The target is the urease accessory protein UreE from Alphaproteobacteria.

Target sequence: MLKIDHIIGSVSDAALHDRIHDLEHAHAVDFLLLPRQDLSRRRFRSSSEKGCDIAISLARDEQLFDGAVLMLDQHNALVVKVEAEDWLRLTPRDQSSALQVGFHAGNLHWRVRFDGDDLLVAVERELQSYTDRIDTLIKDGSVKAQFERGAVNG

Starting minibinder sequence: MEEKMSEEEREELGELLAKFYAFMIKNYKLTPLERKFLIGFLFGLYELAEDGGPKEAIKHAKEIYEYSKEAKNQ

Nothing here comes from an assay: all structures and effects on binding are a model's predictions.

Round 1. In the starting binder, the first baseline, E47 rests on target F103, I64 rests on target R111, and Y67 hydrogen-bonds to target R111 and R113. Do E47F, I64L and Y67Q weaken the interaction?

Prediction: Yes, the modelled interaction weakens. No reliable pose emerges. Glutamine may be too short to replace tyrosine against the arginines, though any of the swaps could be responsible.

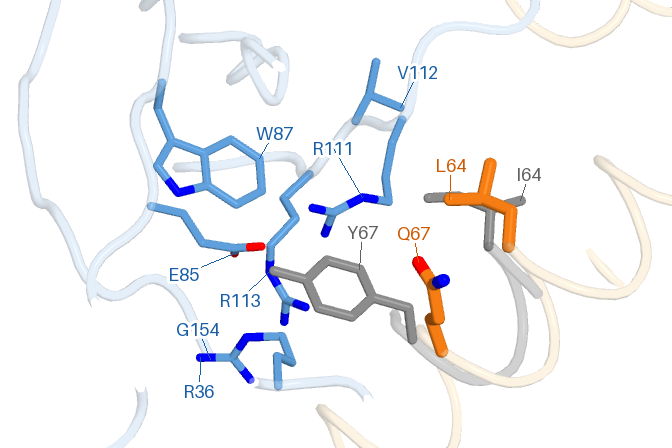
Y67Q and I64L near target R111 and R113, with old side chains gray, new ones orange and target residues blue. In every panel, a dashed line is a polar contact in that particular model; the discussion ignores those that don't recur across predictions.

Round 2. Binder I39 lies against target L99, while the binder's loop residues E3 and M5 make no lasting contact. Are E3N, M5L and I39A likely to hurt the interaction?

Prediction: Yes, they are expected to hurt it. The binder's placement becomes uncertain, perhaps because alanine covers less of the target's leucine.

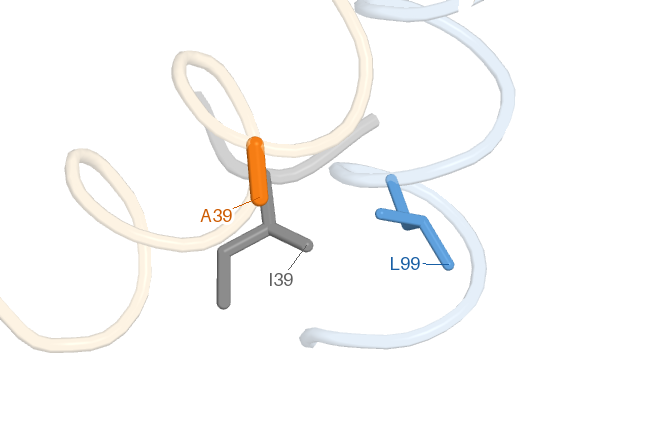
I39A beside target L99.

Round 3. Binder L45 covers target G106, and binder A71 grazes target R113. After L45K and A71K, does predicted binding go down?

Prediction: Yes, it goes down. The model finds no convincing fit. One lysine may bury a charge, and the other may repel target R113.

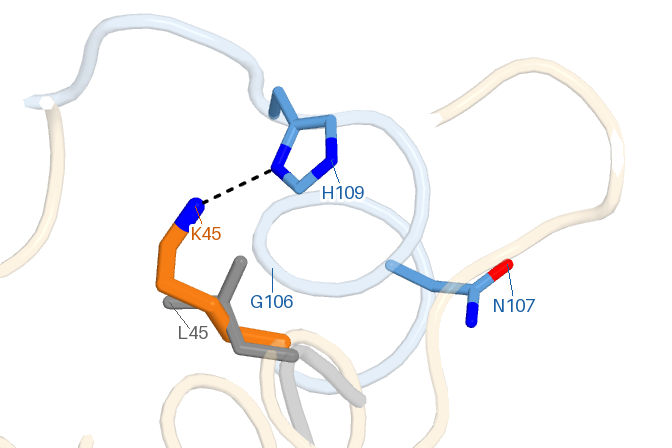
L45K near target G106, N107 and H109.

Round 4. Binder F41 sits on target A105, G106 and V112, its backbone hydrogen-bonded to that of G102. Binder E47 meets target F103, and binder Q74 has no stable partner. Do F41W, E47D and Q74H reduce predicted affinity?

Prediction: Yes, they reduce it. The pose is unresolved, but tryptophan may be too bulky where the backbones come so close.

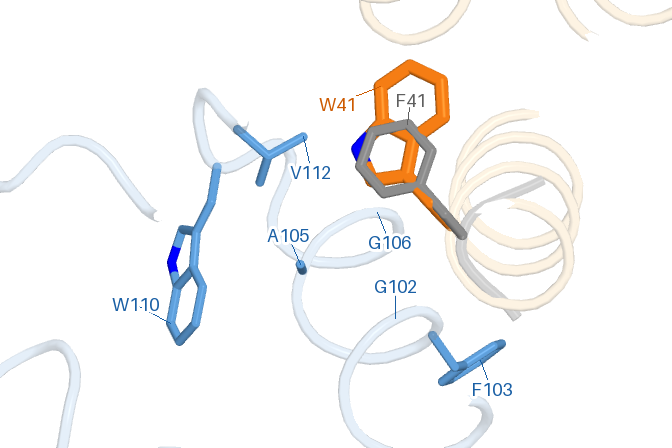
F41W among target G102, A105, G106 and V112.

Round 5. Binder F41 still lies over target A105, G106 and V112, and binder A71 hardly reaches target R113. Do F41Y and A71E weaken the interaction?

Prediction: No, the modelled interaction tightens, and both swaps enter the baseline. Y41 keeps the old contacts and adds a hydrogen bond to the backbone of target W110, while E71 forms a salt bridge with target R113. Either new polar contact could explain the gain.

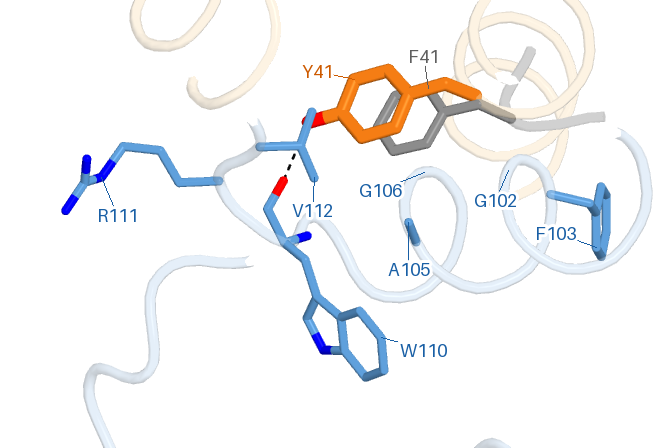
F41Y with target A105, G106, W110 and V112.

Round 6. Binder E34 leans on target F114 and hydrogen-bonds to the backbone of target G116. Binder G40 skims target L99, G102 and F103, and binder D51 makes no lasting contact. Are E34Q, G40K and D51S likely to hurt the interaction?

Prediction: Yes, they are expected to hurt it badly. No dependable complex forms in the model. A plausible cause is the long, charged lysine, placed where glycine lets the helices approach.

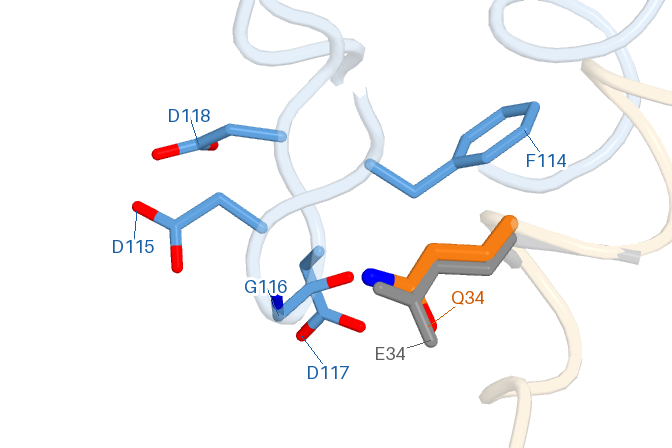
E34Q near target F114 and G116, with the variant laid onto the baseline pose.

Round 7. Binder T31 hydrogen-bonds to target D117, binder Y41 to the backbone of target W110, and the backbone of binder G44 to target N107. After T31S, Y41F and G44A, does predicted binding go down?

Prediction: Yes, it falls steeply. The model cannot place the binder reliably. Y41F removes the tyrosine hydroxyl, and even a methyl group at position 44 may crowd the target helix.

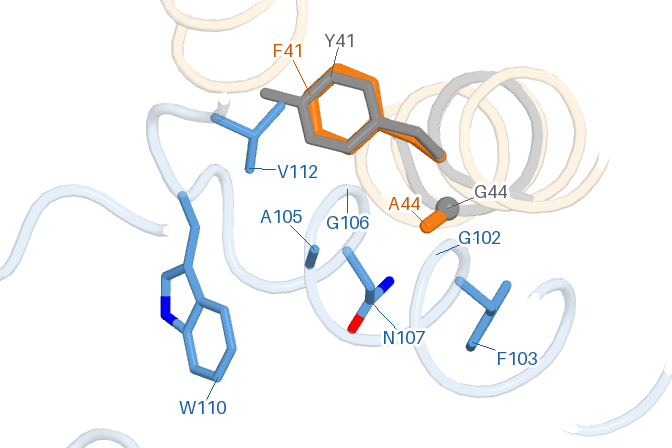
Y41F and G44A near target N107 and W110, overlaid on the baseline pose.

Round 8. Binder E34 contacts target F114 and G116, binder L38 also meets F114, and binder Y41 covers target A105, G106 and V112. Do E34G, L38K and Y41E reduce predicted affinity?

Prediction: Yes, they reduce it greatly. There is no trustworthy pose. Charges probably suit this largely nonpolar surface poorly, and glycine may loosen the binder's second helix.

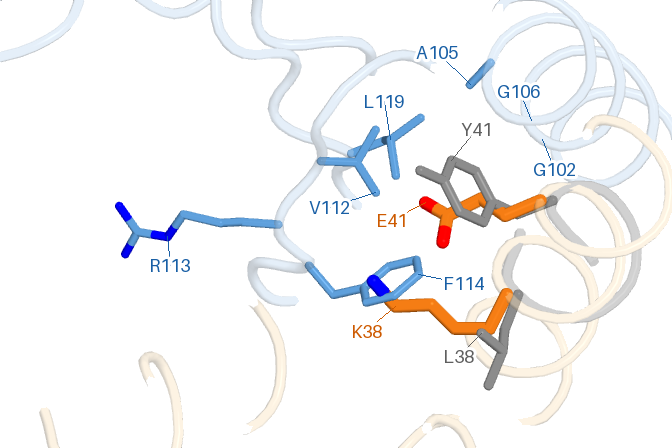
Y41E and L38K near target A105, V112 and F114, overlaid on the baseline pose.

Round 9. Binder T31 hydrogen-bonds to target D117, and binder Y41 reaches across target A105, G106 and V112 to the backbone of W110. Do T31N and Y41L weaken the interaction?

Prediction: Yes, the computed interaction weakens. N31 keeps the bond to target D117. L41 keeps the packing but loses the bond to target W110, and binder I64 leaves target R111. The missing ring and hydroxyl seem the likeliest cause.

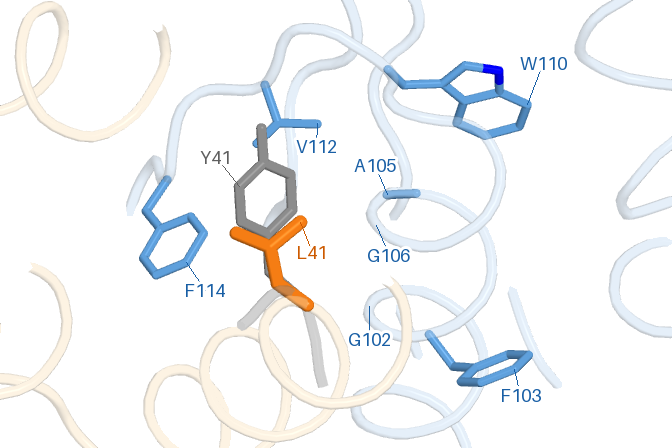
Y41L with target A105, G106, W110 and V112.

Round 10. Binder F37 nestles among target P92, A98, V101, G102, F114 and L119, while binder G40 brushes the target helix. Are F37Y and G40T likely to hurt the interaction?

Prediction: Yes, the expected harm is large. The binding arrangement is left uncertain. A hydroxyl may be costly to bury in this greasy pocket, and threonine may push the helices apart.

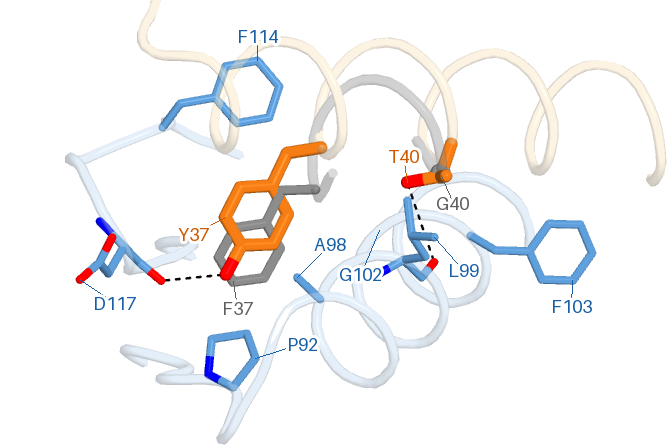
F37Y and G40T among target P92, A98, G102 and F114.

Round 11. Binder L33 rests against target P92, A98 and D117, and binder G40 lightly meets target L99, G102 and F103. After L33W and G40A, does predicted binding go down?

Prediction: Yes, it drops sharply. W33 contacts target D94, Q95, A98 and D117, and A40 presses on target L99 and G102. However, binder T31 and K36 lose their hydrogen bonds to the target, and binder I39 leaves target L99. The added bulk seems to pry neighboring contacts open.

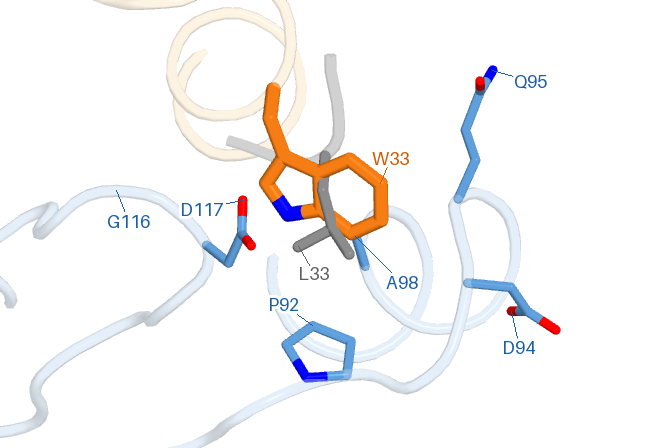
L33W beside target P92, D94, Q95, A98 and D117.

Round 12. Binder K4 lies in a loop with no regular target contact, and binder F37 fills the pocket lined by target P92, A98, F114 and L119. Do K4P and F37Y reduce predicted affinity?

Prediction: Yes, they reduce it severely. Again no reliable pose appears. A second large loss involving F37Y suggests that the pocket disfavors a hydroxyl, although the proline could contribute.

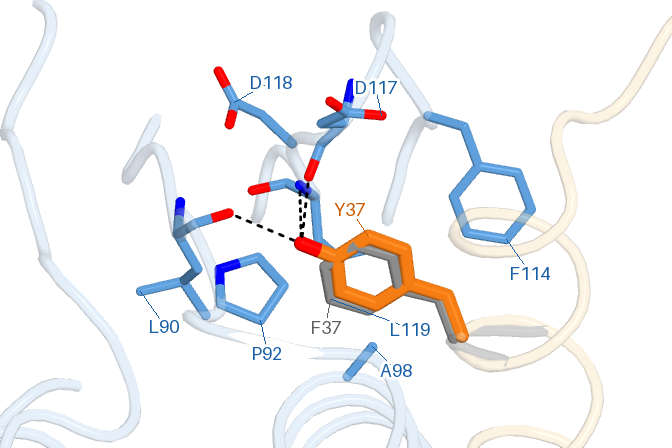
F37Y among target L90, P92, A98, F114 and L119.

Round 13. Binder E34 touches target F114 and hydrogen-bonds to the backbone of target G116, while binder F43 lies against target F103. Do E34Q and F43E weaken the interaction?

Prediction: No, the modelled interaction tightens, and both swaps join the baseline. Q34 and E43 keep those contacts, while binder M24 leaves target F114 and binder K36 and H60 lose hydrogen bonds to target Q95 and W110, respectively. The contacts do not explain the gain, though removing a negative charge near target D117 may help. E34Q now looks an unlikely cause of the loss in round 6.

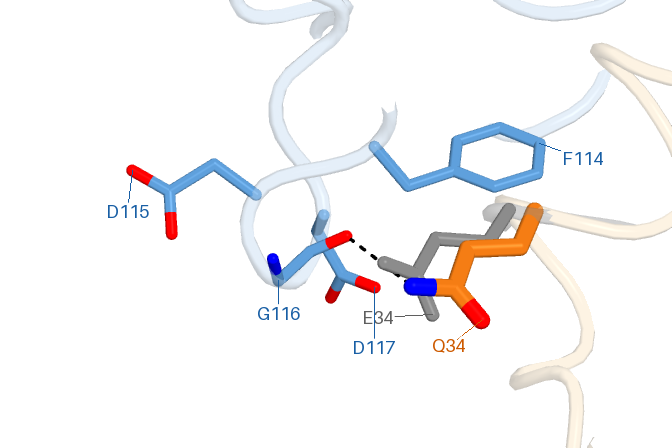
E34Q beside target F114, G116 and D117.

Round 14. Binder L30 and Q34 both rest on target F114, and Q34 hydrogen-bonds to the backbone of target G116. Are L30Q and Q34M likely to hurt the interaction?

Prediction: No, it is expected to stay about the same, so the baseline stands. Q30 loses steady contact, and M34 keeps the packing without the hydrogen bond. New contacts from binder M24, P32 and L33 to target F114, Q95 and D94 may compensate.

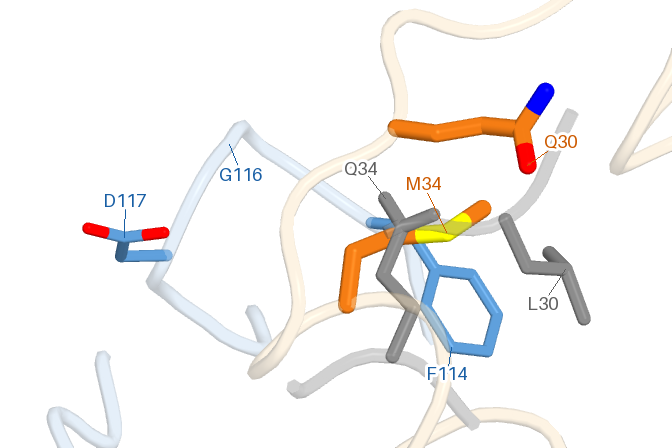
Q34M and L30Q near target F114 and G116.

Round 15. Binder E47 leans on target F103, and binder E71 forms a salt bridge with target R113. After E47A and E71F, does predicted binding go down?

Prediction: No, it stays roughly level, and neither swap is kept. A47 still meets target F103, and F71 lies against target R113. Binder M24, H60 and I64 regain contacts with target F114, W110 and R111, which may offset the lost salt bridge.

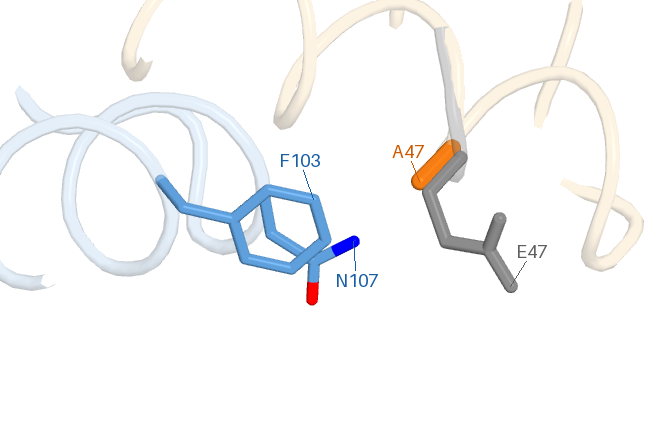
E47A beside target F103 and N107.

Round 16. Binder F37 occupies its nonpolar pocket, binder G40 shares a backbone hydrogen bond with target F103, and binder E71 pairs with target R113. Do F37W, G40L and E71W reduce predicted affinity?

Prediction: Yes, they reduce it. The pose shifts: W37 leaves target V101 and hydrogen-bonds to the backbone of target A98, L40 meets target L99 and F103, and W71 rests on target R113 and F114. The salt bridge is gone, as is the bond from binder T31 to target D117. The larger side chains probably unseat the helix.

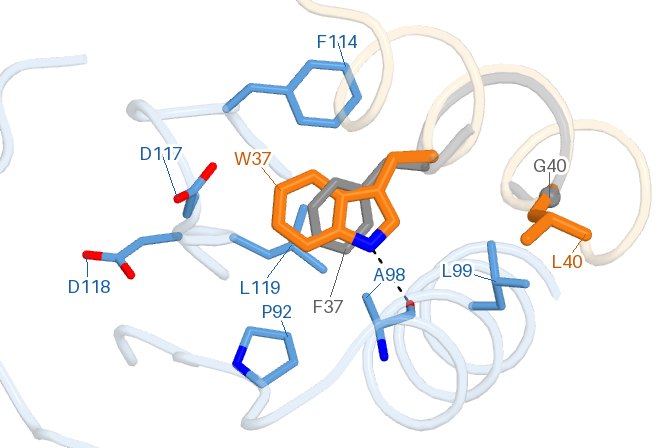
F37W and G40L near target A98, L99 and F114, with the old binder laid onto the new pose.

Round 17. Binder K36 lies along target Q95 and A98, binder L48 touches target N107 and H109, and binder E70 has no stable partner. Do K36A, L48F and E70D weaken the interaction?

Prediction: No, the modelled interaction tightens, and these swaps enter the baseline. A36 keeps its partners and adds target L99, F48 covers target N107 and H109, and D70 just reaches target Q63. Binder P32 and L33 gain contact with target Q95, although L33 leaves target A98 and binder I39 leaves target L99. Alanine may allow a closer fit and phenylalanine a broader one, but their contributions cannot be separated.

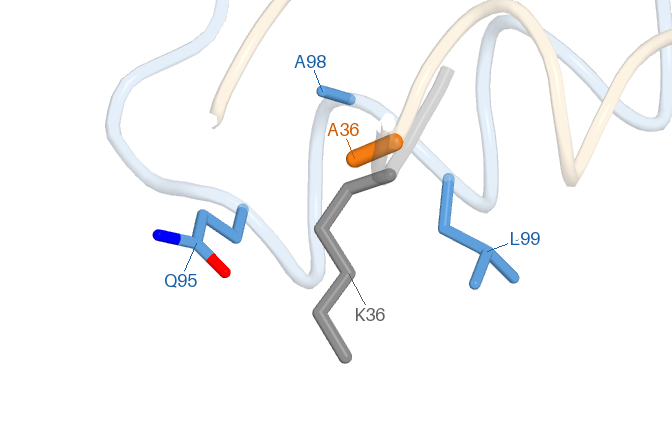
K36A beside target Q95, A98 and L99.

The best design carries E34Q, K36A, F41Y, F43E, L48F, E70D and A71E. It is predicted to be far better than the start, with a confidently modelled interface.

Final sequence: MEEKMSEEEREELGELLAKFYAFMIKNYKLTPLQRAFLIGYLEGLYEFAEDGGPKEAIKHAKEIYEYSKDEKNQ

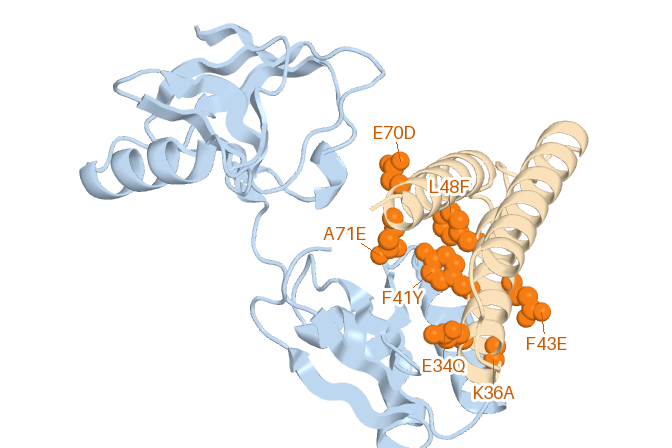
The final complex, with the target pale blue, the binder pale orange and side chains that differ from the start as orange spheres.

The predictions favor a binder whose second helix lies close along the target helix running from Q95 to N107. Its apparent anchors are F37, in the nonpolar pocket by target V101, F114 and L119, and Y41, which covers target A105, G106 and V112 and bonds to the backbone of W110. Glycine is favored at binder positions 40 and 44, where the backbone itself hydrogen-bonds to the target.

Around this core, the favored design has a small polar T31 for target D117, leucine at 33 by target P92, a neutral Q34 for the backbone of target G116, a small A36 against the target helix, E43 by target F103 and an aromatic F48 against target H109. From the binder's third helix, Y67 and E71 engage target R113. Binder positions 30, 34, 47 and 71 tolerate some change.

The predictions argue against larger residues at binder positions 33, 40 and 44, a hydroxyl or extra bulk at 37, replacing the tyrosine at 41, and charges at 38 or 45. Because the swaps always come in groups, each of these preferences remains an inference.